Nanobody mutations against a Sphingobium AraC family transcriptional regulator

Target, an AraC family transcriptional regulator from Sphingobium (possibly a single domain): MTDTPTLSEVADKLHIAQRTLIRRLGRLGTTYQEITDRFLFCRAREMLENDQLAIKEIAAAIGFDDPANFGKAFKRWCGMSPGSYRKQRQDMGGTGPALSAETH

Starting nanobody, numbered sequentially along the chain: QVQLQESGGGLVQAGGSLRLSCVASGRIDDSSSSVWFRQAPGKERKFVAAIYRSFTNYAESVKGRFTISRDNAKNTVHLQMNSLKPEDTAVYYCHSYDDRTDEDYWGKGTQVTVSS

Structure prediction before any mutation:
Amino acid sequence: MTDTPTLSEVADKLHIAQRTLIRRLGRLGTTYQEITDRFLFCRAREMLENDQLAIKEIAAAIGFDDPANFGKAFKRWCGMSPGSYRKQRQDMGGTGPALSAETH
Amino acid sequence: QVQLQESGGGLVQAGGSLRLSCVASGRIDDSSSSVWFRQAPGKERKFVAAIYRSFTNYAESVKGRFTISRDNAKNTVHLQMNSLKPEDTAVYYCHSYDDRTDEDYWGKGTQVTVSS
């Protein structure tokens, strides 16, 4: 799976009804959206380690038509933009993300 | 308008523990991330840990020593810091991002000092 499948597509591959999948995930203490968010975050994080991939290209590769929506989602998942995340991981000596608005 | 207030900082010996808390004046729901950053003197602010729903993410330098958690009922985020090192000395800042309004909220910070 290179894109995030829908709940329906996963249920079909597992040969169960959607309501059964939702119920089973609930028993495990999670939801389909939480699982897909985790999957997308892990994929994006791995791709961000490759300096040759532009943020726009990463967004497209994981199924975001609009790079701005990817940026918001990524920031929702870990609290910083994809660009800031990449910079922090590449700058081993840095003490934090480069924020335009200072903390004080 | 959300205001964030950190507490729990202080002076501790290396190897010790501290628990930071961040209380929000406005509601922080589980659709928003909460993050701890830290800034050592003369350095840029650096990511420490984030929580989004049940996801946690940690800077490599703190994995296994720090644990972030959220108490939605009390609108509070915690950072449990164990096995503290002098390198952890910094002002620790709480941050929240609301993707519905695209707004960032920052606390004023709490000082953590780890003596060798």

All structures here are predicted, and every binding outcome is computed from them rather than measured.

1. The Ser33Gly variant should bind the target far less tightly than the template (the best design so far, here the starting nanobody). In CDR1 of the binder, Ser33 hydrogen-bonds to the backbone of target Lys75. With glycine, the complex cannot be modelled reliably. Loss of the hydroxyl is a plausible cause, and glycine may also make the loop more flexible.

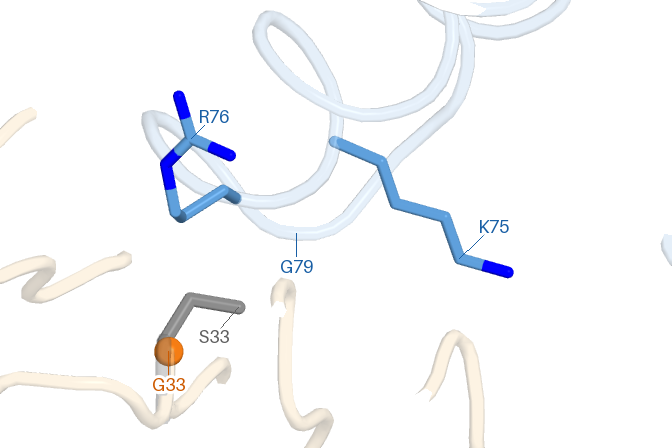
Ser33Gly laid onto the template's pose near target Lys75, Arg76 and Gly79, with the old side chain gray, the new residue orange and target residues blue. Dashes in these pictures mark polar contacts in a single prediction; the description keeps to bonds found in a majority of the models.

2. Ala59Trp: a better predicted binder. Ala59 in CDR2 has no consistent contact with the target, whereas tryptophan lies against target Tyr85, Gln88, Arg89 and Met92. Binder Lys46 also gains a salt bridge to target Asp91. The broad indole ring probably helps by covering a helical surface that a methyl group can hardly reach. This variant becomes the template.

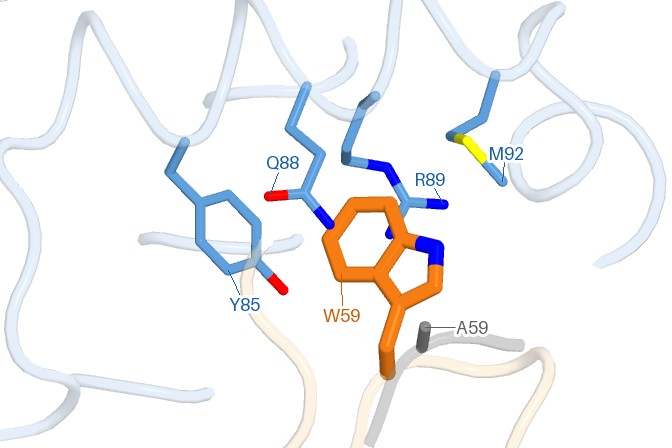
Ala59Trp with target Tyr85, Gln88, Arg89 and Met92.

3. Against the target, the Ser54Glu variant is predicted to perform far worse than the template. Ser54 in CDR2 hydrogen-bonds to target Glu34, and the variant has no dependable binding pose. The mutation puts a carboxylate where a hydrogen-bond donor faced an acidic residue, so charge repulsion is a likely explanation.

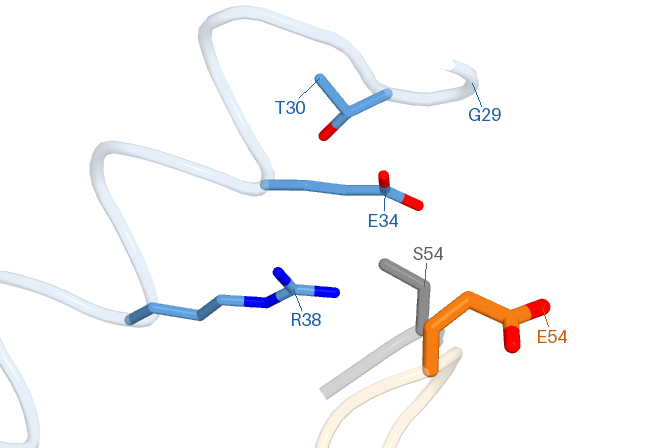
Ser54Glu with target Gly29, Thr30, Glu34 and Arg38.

4. Tyr52Arg in the binder, compared with the template, produces much looser predicted binding. Tyr52 in CDR2 hydrogen-bonds to target Arg76 and rests against both that residue and target Trp77. With arginine, the placement of the nanobody becomes uncertain. Removing an aromatic ring and bringing a positive charge toward target Arg76 could both contribute.

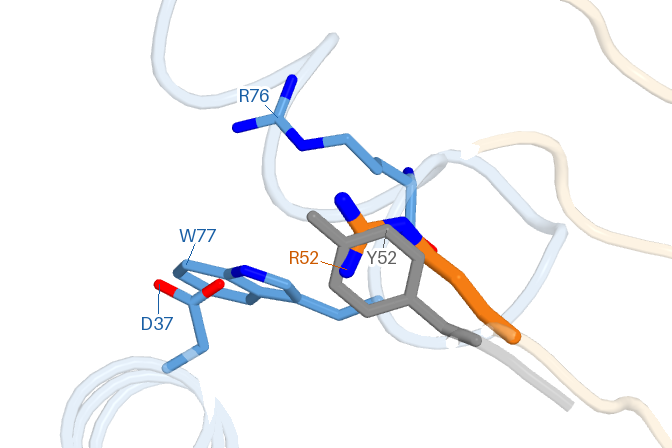
Tyr52Arg with target Asp37, Arg76 and Trp77.

5. The Asn57Ser variant should bind the target about as well as the template. Asn57 in CDR2 sits against target Phe41, while the shorter serine only grazes target Phe41, Cys78, Ser100 and Ala101. Binder Phe47, Tyr58 and Trp59 pick up contacts with target Leu99, Ser100 and Ala98, respectively, as binder Phe47 leaves target Cys78 and binder His95 leaves target Gly79. These gains and losses may cancel. The template keeps Asn57.

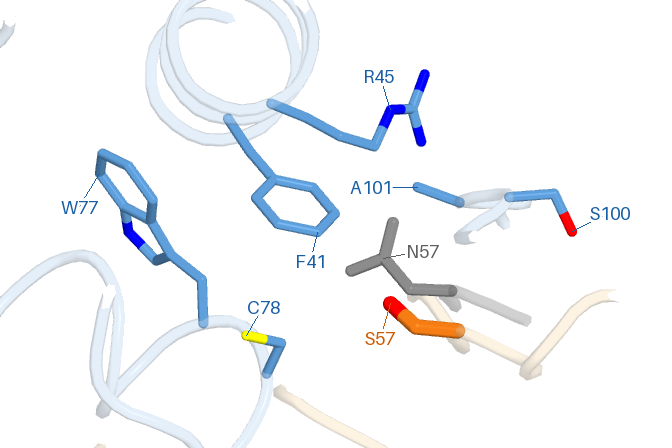
Asn57Ser with target Phe41, Arg45, Trp77, Cys78, Ser100 and Ala101.

6. Tyr97Phe: a worse binder in the prediction. Tyr97 in CDR3 lies against target Lys75 and Arg76, but phenylalanine keeps only the Lys75 contact. The two side chains differ by a hydroxyl, which may extend the ring's reach toward Arg76 and suit this charged surface better than a bare ring edge.

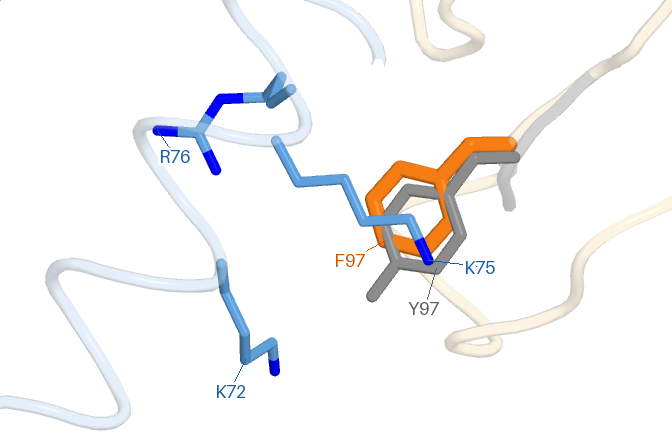
Tyr97Phe, with the earlier binder laid onto the new pose, near target Lys72, Lys75 and Arg76.

7. Against the target, the Ser33Thr variant is expected to perform better than the template. In the current template, binder Ser33 hydrogen-bonds to the backbone of target Arg76. Threonine keeps that bond and adds packing against the same residue. The pose shifts: binder Val35 and Phe47 meet target Gly79, and the backbone of binder Ser54 bonds to target Arg38, while binder Ala50 and His95 leave target Cys78 and Gly79, respectively. The added methyl group seems to improve the fit without sacrificing the hydroxyl. Ser33Thr is carried forward.

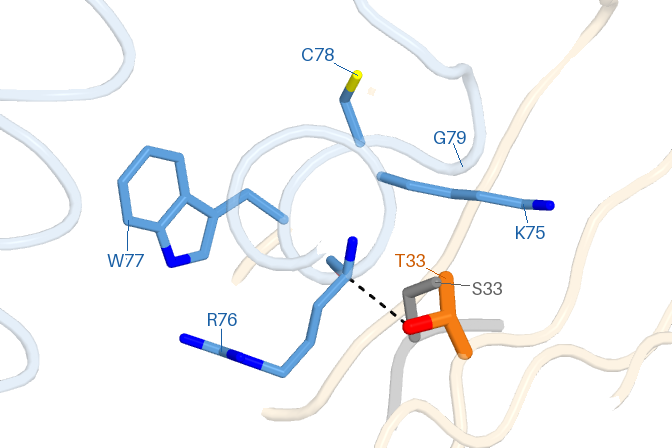
Ser33Thr with target Lys75, Arg76, Trp77, Cys78 and Gly79.

8. Val35Ile in the binder produces far looser modelled binding than the template. Both side chains at this CDR1 position touch target Gly79, but with isoleucine the nanobody moves and binder Phe47 loses its own contact with that glycine. The extra carbon may be hard to accommodate so close to the target backbone in this particular pose.

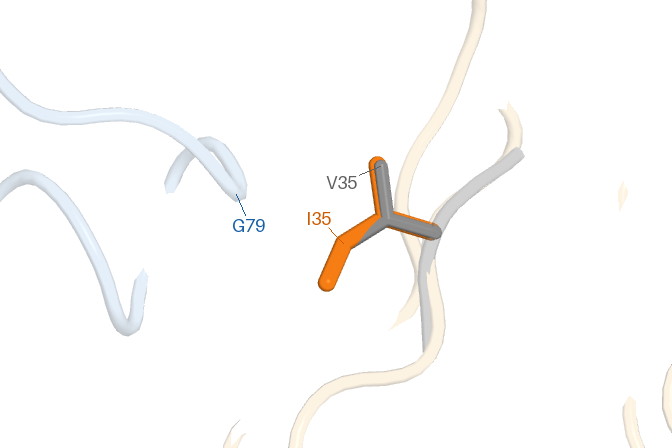
Val35Ile with target Gly79.

9. The Ser54Val variant should bind the target more tightly than the template. Binder Ser54 now hydrogen-bonds to target Arg38 through its side chain and backbone. Valine gives this up and settles against Gly29 in a target loop. The backbone of binder Thr56 takes over bonding to Arg38, and binder Phe55 trades target Asp37 for Glu34 and Ile35, while binder Asn57 comes away from target Phe41. The benefit probably comes from nonpolar contact at position 54 together with this reseating of CDR2. This variant becomes the template.

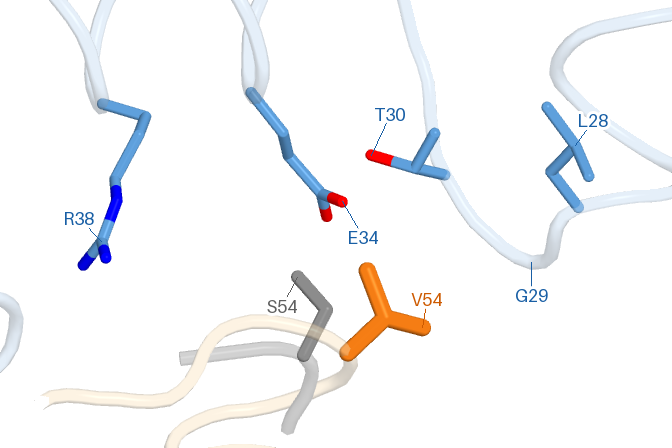
Ser54Val with target Leu28, Gly29, Thr30, Glu34 and Arg38.

10. Val35Ile, on the new template: essentially no change in predicted binding. Isoleucine again touches target Gly79 as valine does, but this time the pose holds and no other contact is lost. The contrast with variant 8 suggests that tolerance for the larger side chain depends on how the rest of the nanobody sits. The template keeps Val35.

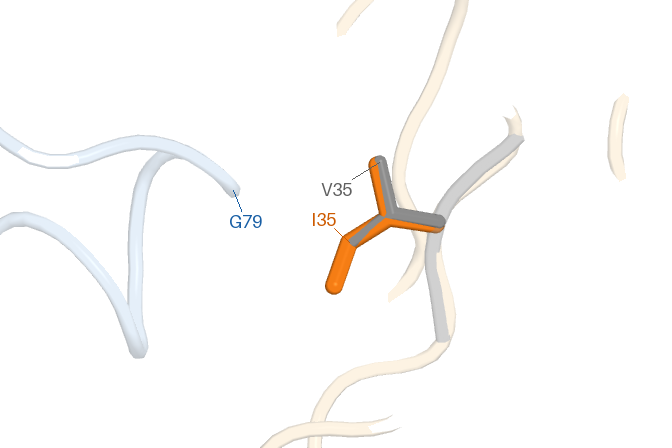
Val35Ile on the Val54 template, with target Gly79.

11. Against the target, the Arg53Lys variant is predicted to perform on par with the template. Arg53 in CDR2 forms a salt bridge with target Glu34. Lysine preserves the bridge and also lies against the glutamate, so either positive side chain appears adequate. Arg53 stays.

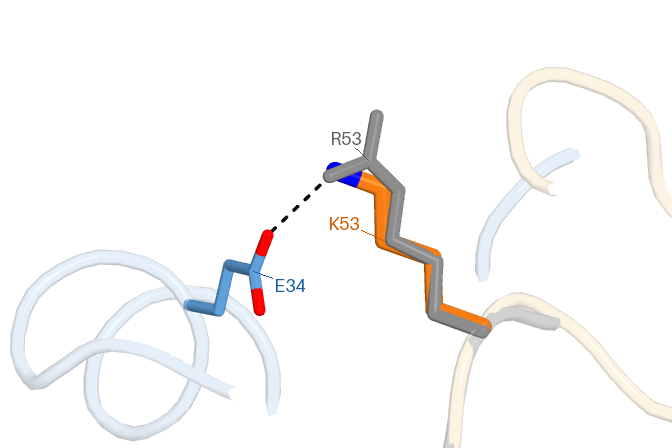
Arg53Lys with target Glu34.

12. Asp99Thr in the binder, compared with the template, produces roughly equivalent computed binding. Asp99 in CDR3 contacts target Lys72 and Arg76 and forms a salt bridge with the latter. Threonine keeps only the packing against Arg76, which also loses its packing with binder Thr33 and its hydrogen bond to binder Tyr52. The contacts do not explain why these losses cost so little. The mutation is not kept.

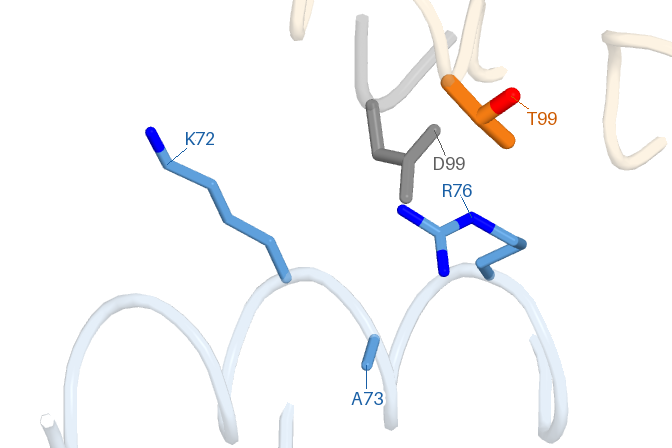
Asp99Thr with target Lys72, Ala73 and Arg76.

13. The Thr56Asn variant should bind about as tightly as the template. The backbone at this CDR2 position hydrogen-bonds to target Arg38 with either side chain. Asparagine adds a main-chain bond to target Glu102, plus a hydrogen bond and packing with target His104. However, binder Asn57 loses its hydrogen bonds to target Arg38 and Arg45, so one set of polar contacts seems simply to replace another. Thr56 stays.

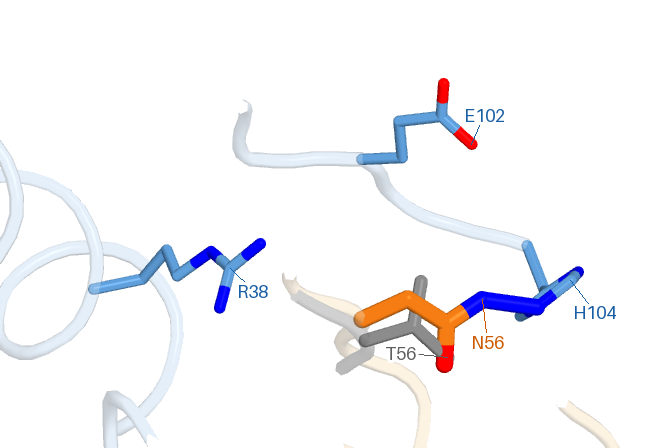
Thr56Asn with target Arg38, Glu102 and His104.

14. Trp59Ala: a far worse predicted binder. Binder Trp59 covers target Tyr85, Gln88, Arg89 and Met92, whereas alanine only brushes Gln88 and Met92. The pose shifts, and binder Lys46 no longer rests against target Gln88. This reversal of variant 2 supports the idea that the indole anchors the nanobody on this helix.

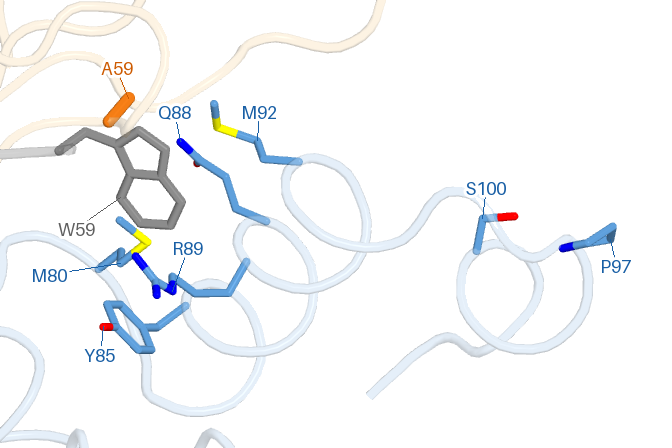
Trp59Ala with nearby target residues, including Tyr85, Gln88, Arg89 and Met92.

15. Against the target, the Asp99Ser variant is expected to perform about as well as the template. Serine replaces the salt bridge to target Arg76 with a hydrogen bond and still lies against that residue, though it no longer reaches target Lys72. As with threonine, the negative charge appears dispensable, perhaps because water competes for the charged groups. The template is unchanged.

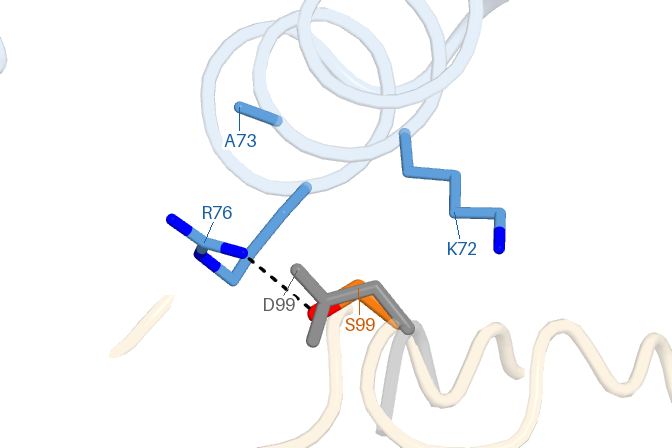
Asp99Ser with target Lys72, Ala73 and Arg76.

16. Tyr52Arg in the binder, compared with the current template, produces looser predicted binding. Arginine still touches target Arg76, but it brings like charges together and lacks tyrosine's hydrogen bond to that residue and its contact with target Trp77. Binder Thr33 also loses packing with target Arg76, binder Phe55 leaves target Ile35, and the backbone of binder Thr56 loses its bond to target Arg38. The penalty is smaller than in variant 4, but both results suggest that a positive charge is a poor substitute for the ring.

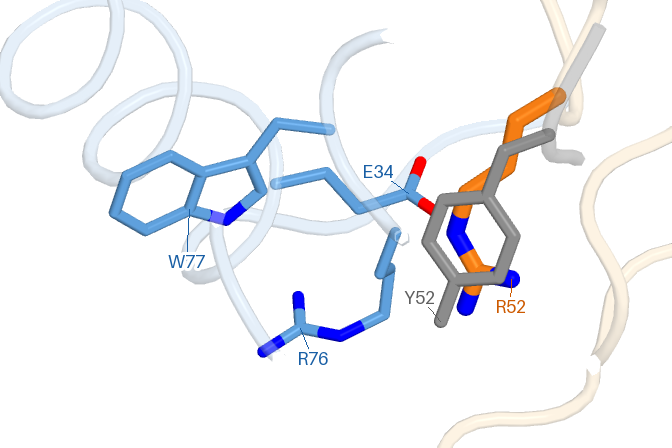
Tyr52Arg with target Glu34, Arg76 and Trp77.

17. The Asp99Glu variant should bind the target about as well as the template. Glutamate reproduces aspartate's packing with target Lys72 and Arg76 and its salt bridge to Arg76. These long, flexible target side chains can probably adjust to the extra methylene. Asp99 stays.

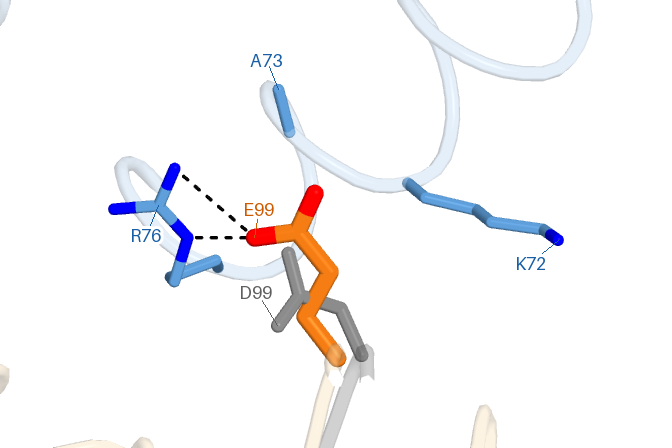
Asp99Glu with target Lys72, Ala73 and Arg76.

18. Phe55Gly: a much worse binder in the prediction. Phe55 in CDR2 nestles among target Glu34, Ile35, Arg38 and Trp77, and without its side chain no trustworthy pose emerges. The ring probably fills the space between these two helical segments, which glycine would leave empty while also loosening the loop.

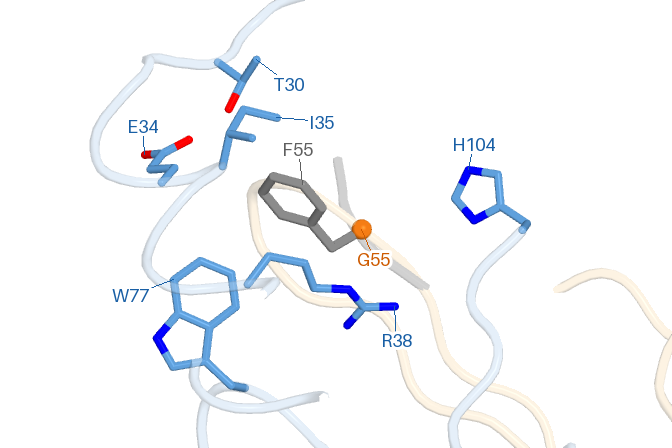
Phe55Gly laid onto the template's pose, near target residues including Glu34, Ile35, Arg38 and Trp77.

19. Against the target, the Thr33Pro variant is predicted to perform far worse than the template. Proline touches target Arg76 and Gly79 but cannot donate threonine's hydrogen bond to the Arg76 backbone. Binder Phe55 loses target Ile35 and Trp77, and binder Thr56 loses its backbone bond to target Arg38. New contacts from binder Phe47 and Trp59 to target Leu99, and from binder Tyr58 to target Ser100, do not compensate. Together with the glycine result, this points to a need for the hydroxyl, although proline may also distort the loop.

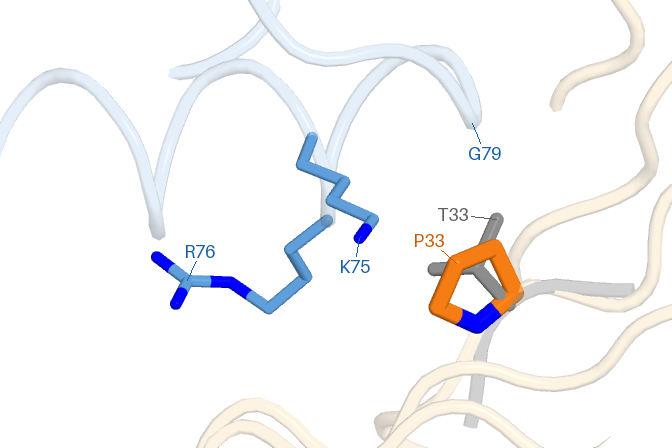
Thr33Pro with target Lys75, Arg76 and Gly79.

The best design overall is variant 9, Ser33Thr + Ser54Val + Ala59Trp. It is predicted to bind far better than the starting nanobody, and its interface is modelled with confidence.

Final sequence: QVQLQESGGGLVQAGGSLRLSCVASGRIDDSSTSVWFRQAPGKERKFVAAIYRVFTNYWESVKGRFTISRDNAKNTVHLQMNSLKPEDTAVYYCHSYDDRTDEDYWGKGTQVTVSS

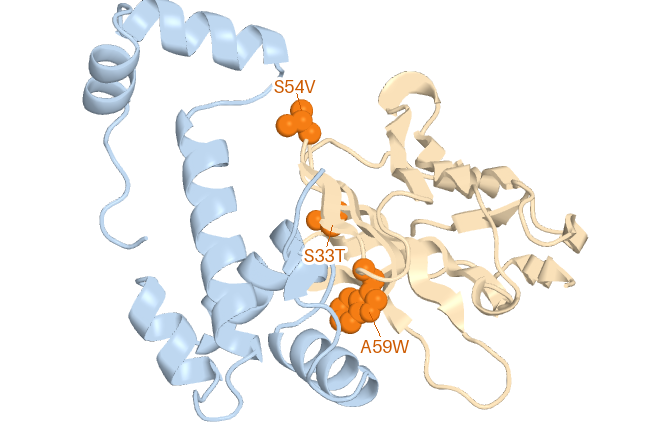
The whole final complex, with the target pale blue, the binder pale orange and the side chains that differ from the start as orange spheres.

The predictions favor an interface built on aromatic side chains in CDR2. Binder Tyr52 lies against target Arg76 and Trp77, binder Phe55 sits among target Glu34, Ile35, Arg38 and Trp77, and binder Trp59 covers the target helix from Tyr85 to Met92. Around these, the predictions favor a small hydroxyl-bearing residue at binder position 33, preferably threonine, to bond with the target backbone. They also favor valine at binder position 54, beside target Gly29, and tyrosine over phenylalanine at binder position 97, beside target Lys75 and Arg76.

Other binder positions are more permissive. Predicted binding changes little with lysine at 53, asparagine at 56, serine at 57, or threonine, serine or glutamate at 99, so a new contact alone does not mean a better design. The changes to avoid, according to the predictions, are stripping the rings from binder positions 55 and 59, putting glycine or proline at 33, and pairing like charges, as with arginine at 52 near target Arg76 or glutamate at 54 near target Glu34. Isoleucine at binder position 35 is neutral on one template and very costly on another, which leaves valine as the safer choice against target Gly79.